Substitutions in a minibinder against a Pseudomonas ribbon-helix-helix protein

The target is a ribbon-helix-helix (RHH) domain-containing protein from Pseudomonas.

Target sequence: MDKKSARLTILIDAPTKEKLEALSATVDLTVSQILRKLIKNHLNTLETPRDMPIKETLQGPLHTIN

Starting binder: SPPRIQIRAVPETDDPEAQAQAYIDLLRETAEEEGLSPRERRRLNRDLRRFARRARGLSARALFRAFERIISRFFPDYYVFVLDLD

Modelled complex:
Amino acid sequence: MDKKSARLTILIDAPTKEKLEALSATVDLTVSQILRKLIKNHLNTLETPRDMPIKETLQGPLHTIN
Amino acid sequence: SPPRIQIRAVPETDDPEAQAQAYIDLLRETAEEEGLSPRERRRLNRDLRRFARRARGLSARALFRAFERIISRFFPDYYVFVLDLD
């Protein structure tokens, strides 16, 4: 099975969006760009890059995004 | 300590029934975390059954919009993003 679709639907709660908006202002990136970086970094830590979990909880410092 | 965030993601697939089931699973888990009342859960489950029945005839765009309407109705404080990782 090829990894043809890289399109994701993302659901976040209000506290998470607020934190991402604050980070957005600090690092001069949009919330979408930050989400893209977070998700790509998480996928790079998975044992098999093709295994995109249906449900994923990302926890960690927001200030690690460049 | 670092701030905690919570992000849930569903990849888009070519199979509308599988896509609808992924949205349903996400919505049920969100309802569990938010502690919906029994009445609210019954209303949500009714909408989810209708969504599942209609999924086969829907485009990906229509599936997403139906999912978005359910989010707006039951979880108005949640935000939905669509990202292309390519």
């Amino acid at each position: 099975m090829d990894k043809k679709s890289a399109r994701l639907t993302i659901l976040i709660d209000a506290p998470t969006k607020e934190k991402l908006e604050a980070l957005s202002a600090t690092v001069d990136l949009t919330v979408s760009q930050i989400l893209r970086k977070l998700i790509k970094n998480h996928l790079n830590t998975l044992e098999t890059p093709r295994d995109m979990p249906i449900k994923e909880t990302l926890q960690g410092p927001l200030h690690t995004i460049n | 300590s670092p701030p905690r965030i919570q992000i849930r993601a569903v990849p888009e697939t070519d199979d509308p029934e599988a896509q609808a089931q992924a949205y349903i699973d996400l919505l049920r888990e969100t309802a569990e975390e938010e502690g919906l009342s029994p009445r609210e859960r019954r209303r949500l489950n009714r909408d989810l059954r209708r969504f599942a029945r209609r999924a086969r005839g829907l485009s990906a765009r229509a599936l997403f919009r139906a999912f978005e309407r359910i989010i707006s109705r039951f979880f108005p404080d949640y935000y939905v993003f669509v990202l292309d990782l390519d």

Every structure and outcome here comes from a computer prediction, and none from a lab measurement.

The first step makes two substitutions in the binder's first strand, R to H at position 8 and A to L at position 9. R8 pairs backbone to backbone with target L11, while A9 only grazes the target around L8 to I10 and I54 to E56. Predicted affinity decreases sharply. The variant cannot be placed reliably on the target, so there are no contacts to explain the loss, and the starting design remains the parent.

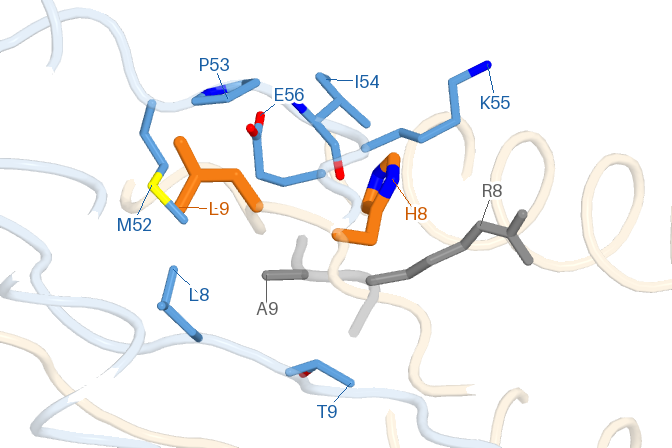
R to H at position 8 and A to L at position 9, laid onto the earlier design's pose near target L8, T9 and M52 to E56, with old side chains gray, new ones orange and target residues blue. Dashes in these pictures mark polar contacts in a single prediction; only those that persist from model to model count as bonds in the text.

The next step pairs A to L at position 9 with V to Y at position 82, in the binder's second strand. Like A9, V82 makes little contact, just brushing target R7 to T9. This variant is predicted to bind better and becomes the parent. Binder L9 packs against target I10, I39 and E56 and forms a backbone hydrogen bond with E56, while Y82 lies against target R7. Both larger side chains plausibly fill unused space, though this step cannot divide the credit.

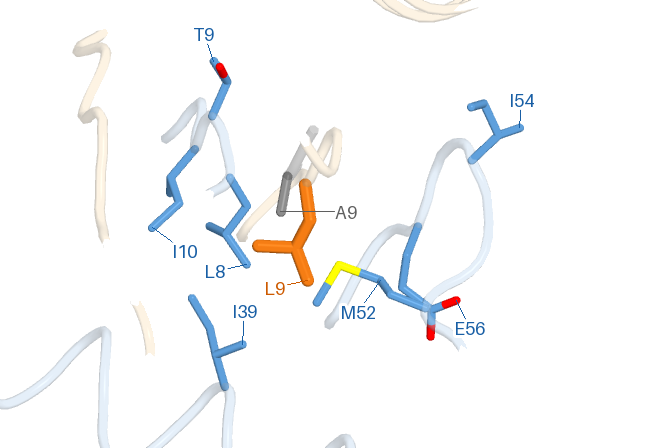
A to L at position 9, with target I10, I39, M52, I54 and E56.

Then come R to L at position 8 and L to I at position 26, in the binder's first helix. Both old side chains rest on target L11, and R8 also touches target T57. The result is a much poorer predicted binder, with no dependable model of the complex. Either the lost polar group or the beta-branched isoleucine, which suits helices less well, could be responsible.

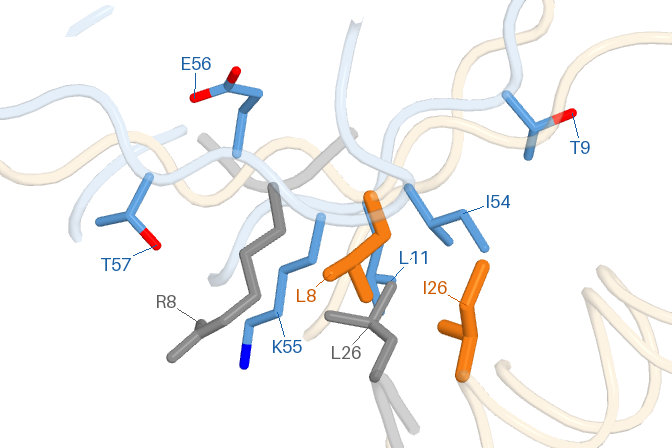
R to L at position 8 and L to I at position 26, with target L11 and I54 to T57.

R to H at position 8 is now tried alone, replacing the arginine that lies across target L11 and T57. Predicted affinity increases, and this becomes the parent. H8 keeps those contacts and the backbone pairing, and adds a hydrogen bond to target T57, which may outweigh some packing lost by binder L9 and P11. This design differs from the first step's variant only in having Y82, so the tyrosine matters, at least alongside H8 and L9.

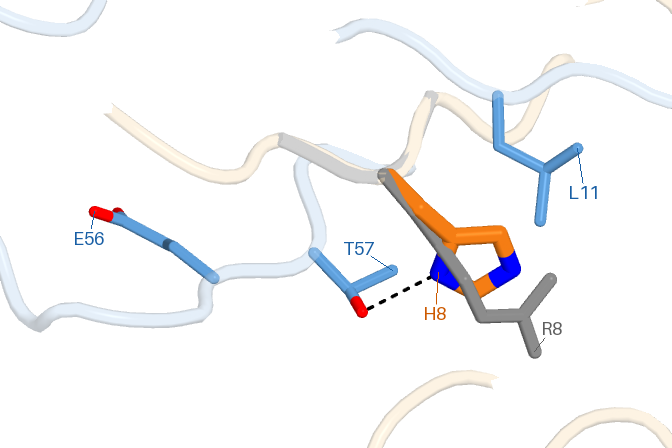
R to H at position 8, with target L11, E56 and T57.

Near the binder's N terminus, the substitutions are R to P at position 4 and I to G at position 5. R4 touches target K19, G60 and P61, and I5 packs against target T16, K19 and L62 while pairing with the G60 backbone. The variant is far inferior by the score. P4 holds no lasting contact, G5 hardly reaches the target, and binder P2 and P3 lose contacts too. Proline lacks a backbone NH and glycine lacks a side chain, so together they probably loosen this end of the strand.

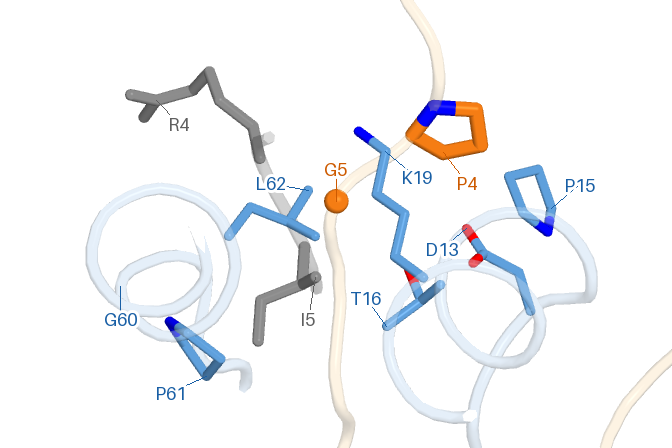
R to P at position 4 and I to G at position 5, with target T16, K19 and G60 to L62.

Next is L to Y at position 26, where the leucine packs against target L11 and K55. The variant is predicted to bind much worse, and its placement on the target is uncertain. With only one substitution, the loss belongs to this position. The likely reason is that the site fits leucine's shape closely and cannot take a large, flat ring.

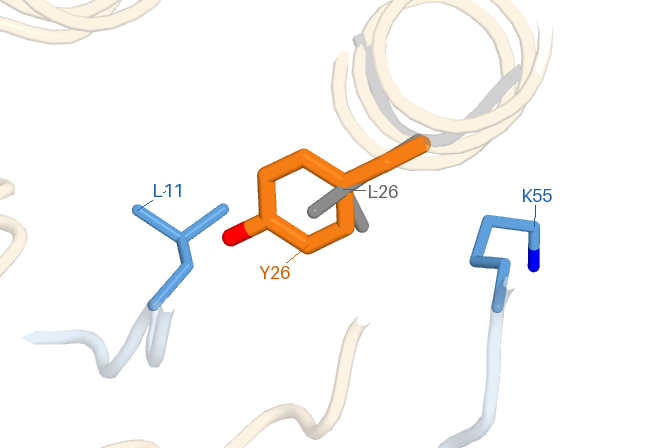
L to Y at position 26, laid onto the earlier design's pose beside target L11 and K55.

The following step combines F to L at position 64 with D to T at position 84. F64, in the binder's third helix, packs on target T9, while D84 touches target R7 and has a backbone hydrogen bond to target R36. Predicted affinity decreases steeply, and no reliable complex emerges. Shrinking F64 may leave a gap at the interface or in the binder's core, but the two effects cannot be separated.

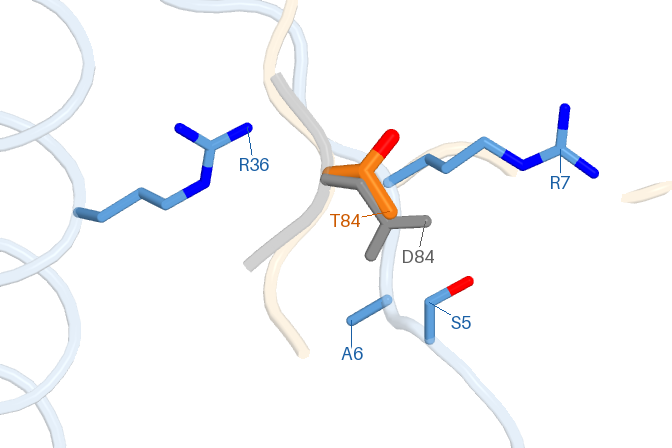
D to T at position 84, with target S5 to R7 and R36.

Y to F at position 78 removes the hydroxyl from a ring that lies along target L11, I12 and D13. Predicted affinity is essentially unchanged, and the parent stays. F78 touches the same three residues, which suggests that the hydroxyl contributes little.

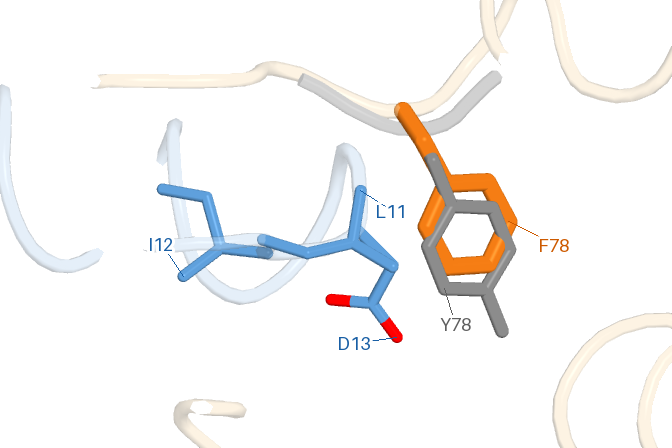
Y to F at position 78, with target L11, I12 and D13.

Back in the first strand, the step is I to L at position 7 with H to M at position 8. I7 packs on target I12 and L35 and pairs with the L58 backbone, while H8 touches target L11 and hydrogen bonds to T57. This is a far poorer predicted binder. Binder L7 now packs only on target I10, M8 keeps just the backbone pairing with target L11, and contacts from binder positions 2 to 4 fall away. The strand appears to lose its hold on the target's C-terminal stretch, through either substitution or both.

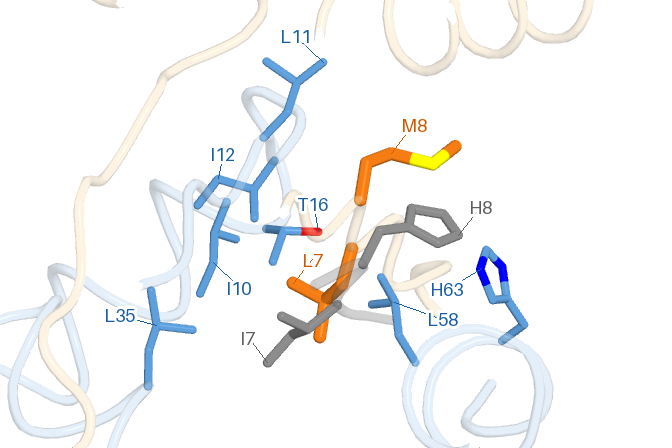
I to L at position 7 and H to M at position 8, with target I10 to I12, L35 and L58.

Two tyrosines change next, Y to S at position 23 and Y to S at position 82. Y23 packs and hydrogen bonds with target T9, and Y82 does the same with target R7. By the score, the variant is greatly inferior. No trustworthy complex is available to inspect, but serine probably lacks the reach and surface to replace these rings, even though it keeps a hydroxyl.

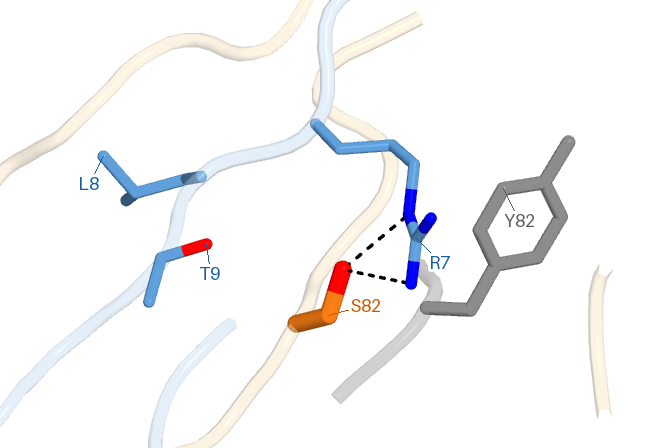
Y to S at position 82, with target R7, L8 and T9.

H to W at position 8 again replaces the histidine that sits between target L11 and T57. The variant is predicted to bind worse. W8 stays paired with target L11 but packs toward I12 and K55, giving up T57, and the contacts of the binder's N terminus shift. The bulkier ring seems to fit this spot less well than a compact polar one.

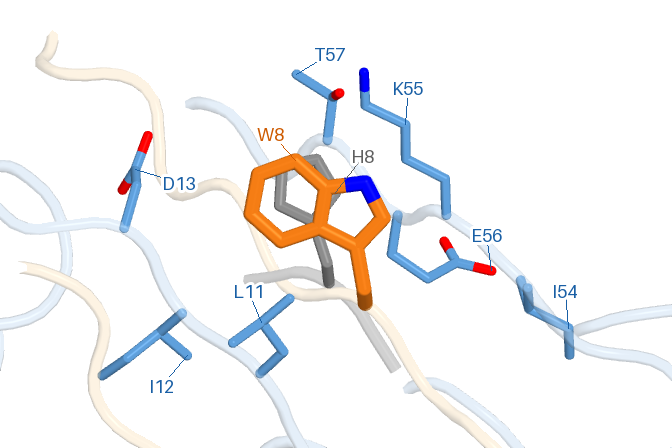
H to W at position 8, with target L11 to D13 and I54 to T57.

In the first helix, the next substitutions are L to D at position 26 and E to L at position 29. L26 rests on target L11 and K55, and E29 forms a salt bridge with that lysine. Predicted affinity decreases greatly, with no settled position for the binder. Putting a charge against target L11 and removing the salt bridge could each be costly. All three variants that replace L26 fare badly, although only the tyrosine is tested alone.

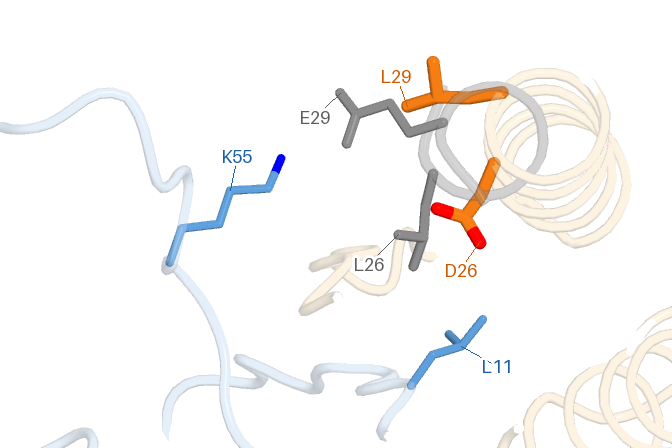
L to D at position 26 and E to L at position 29, with target L11 and K55.

Another step makes F to T at position 64 and L to Q at position 85. F64 covers target T9, while L85 packs against target L8, R36 and I39 and has backbone hydrogen bonds to A6 and K40. The variant is a much poorer predicted binder and yields no reliable complex. Both substitutions put polar groups where hydrophobic ones were packed, which is the probable cost. Neither variant that shrinks F64 isolates its effect.

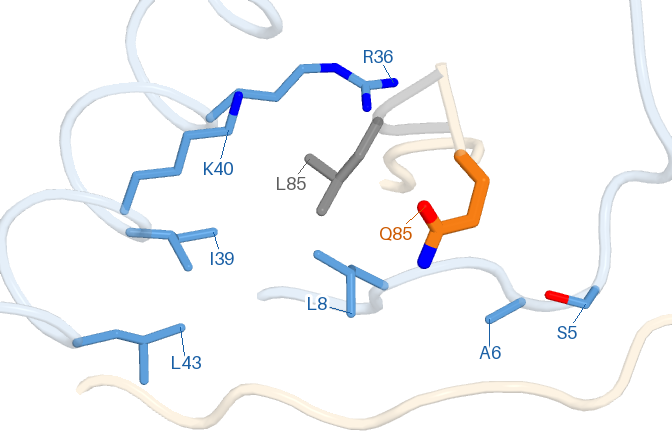
L to Q at position 85, with target A6, L8, R36, I39 and K40.

Now come E to R at position 12 and D to E at position 84. Both old residues touch target R7, and E12 adds a salt bridge and backbone pairing with it. The variant is predicted to bind far worse, and the model cannot place it with confidence. Charge reversal at position 12 is the natural suspect, since it would set arginine against arginine, but the longer acid at position 84 may contribute.

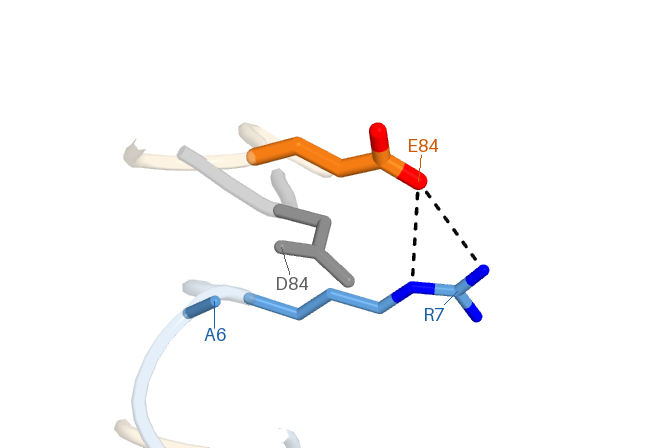
D to E at position 84, with target A6 and R7.

D to Q at position 84 follows on its own, replacing the aspartate that touches target R7 and bonds to target R36 through its backbone. The variant is about level with the parent by the score and is not carried forward. Q84 keeps both contacts and hydrogen bonds to R7. A negative charge thus seems dispensable here, which hints that the earlier losses involving position 84 owe more to the accompanying substitutions.

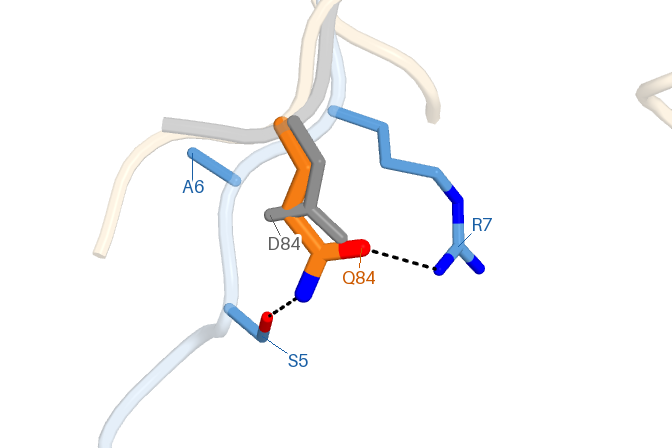
D to Q at position 84, with target S5, A6 and R7.

The next pair is L to H at position 9 and P to A at position 11. Binder L9 packs on target I39 and M52 and pairs with the E56 backbone, while P11 packs on target M52 and I54. Predicted affinity decreases. H9 leaves target I39 and pairs with I54 instead of E56, and A11 makes almost no contact. The target's C-terminal stretch seems to slip along the binder's strand once these hydrophobic anchors are gone.

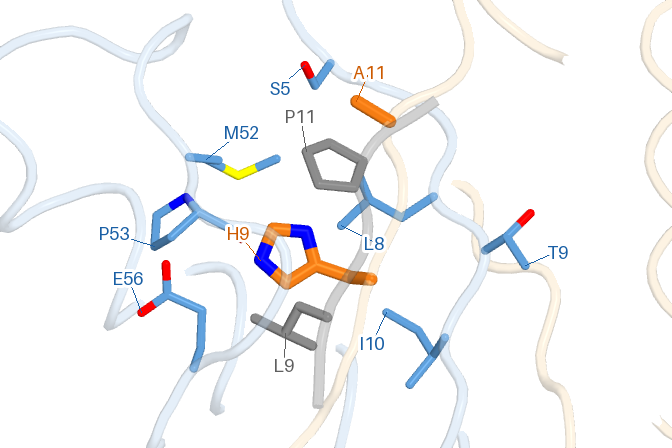
L to H at position 9 and P to A at position 11, with target L8 to I10, M52, P53 and E56.

Then Y to N at position 78 is combined with D to E at position 86. Y78 lies along target L11 to D13, and D86, the binder's C-terminal residue, only brushes target A6. The variant is superior by the score and becomes the parent. N78 still touches target L11 and D13 but not I12, E86 packs on target A6, and binder D84 gains a salt bridge to target R7. That bridge also appears in the F78 variant without any benefit, so the contacts do not clearly explain the gain or assign it to either substitution.

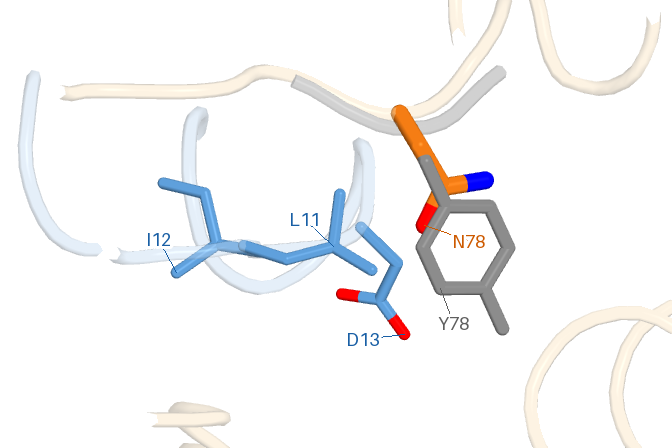
Y to N at position 78, with target L11, I12 and D13.

This design is the best overall and is predicted to bind far better than the start, with a confidently modelled interface. It carries H8, L9, N78, Y82 and E86.

Final binder: SPPRIQIHLVPETDDPEAQAQAYIDLLRETAEEEGLSPRERRRLNRDLRRFARRARGLSARALFRAFERIISRFFPDNYVFYLDLE

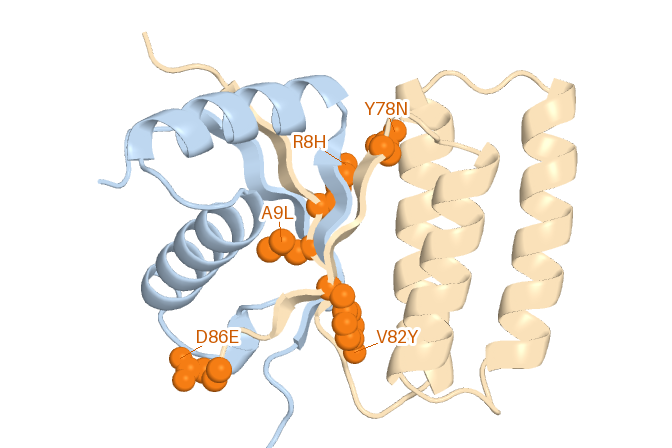
The whole final complex, with the target pale blue, the binder pale orange and the side chains that differ from the start as orange spheres.

The predictions favor a binder whose two strands pair with either side of the target's strand around R7 to I12, with the first also pairing along target E56 to L62. Hydrophobic side chains at binder I5, I7, L9, P11, F81, L83 and L85 carry much of the packing, against target residues including I10, I12, L35, I39, M52 and L62. At binder position 8, histidine does best among the residues tried, covering target L11 while hydrogen bonding to T57.

They also favor keeping binder L26 against target L11, the aromatic Y23 and F64 over target T9, Y82 and acidic E12 beside target R7, and E29 near target K55. Much of this rests on paired substitutions, so individual roles remain inferences. Binder positions 78 and 84 look more tolerant. The changes to avoid, as modelled, are proline with glycine at the start of the first strand, bulky rings at positions 8 and 26, small or polar replacements for the hydrophobic anchors, and a positive charge facing target R7.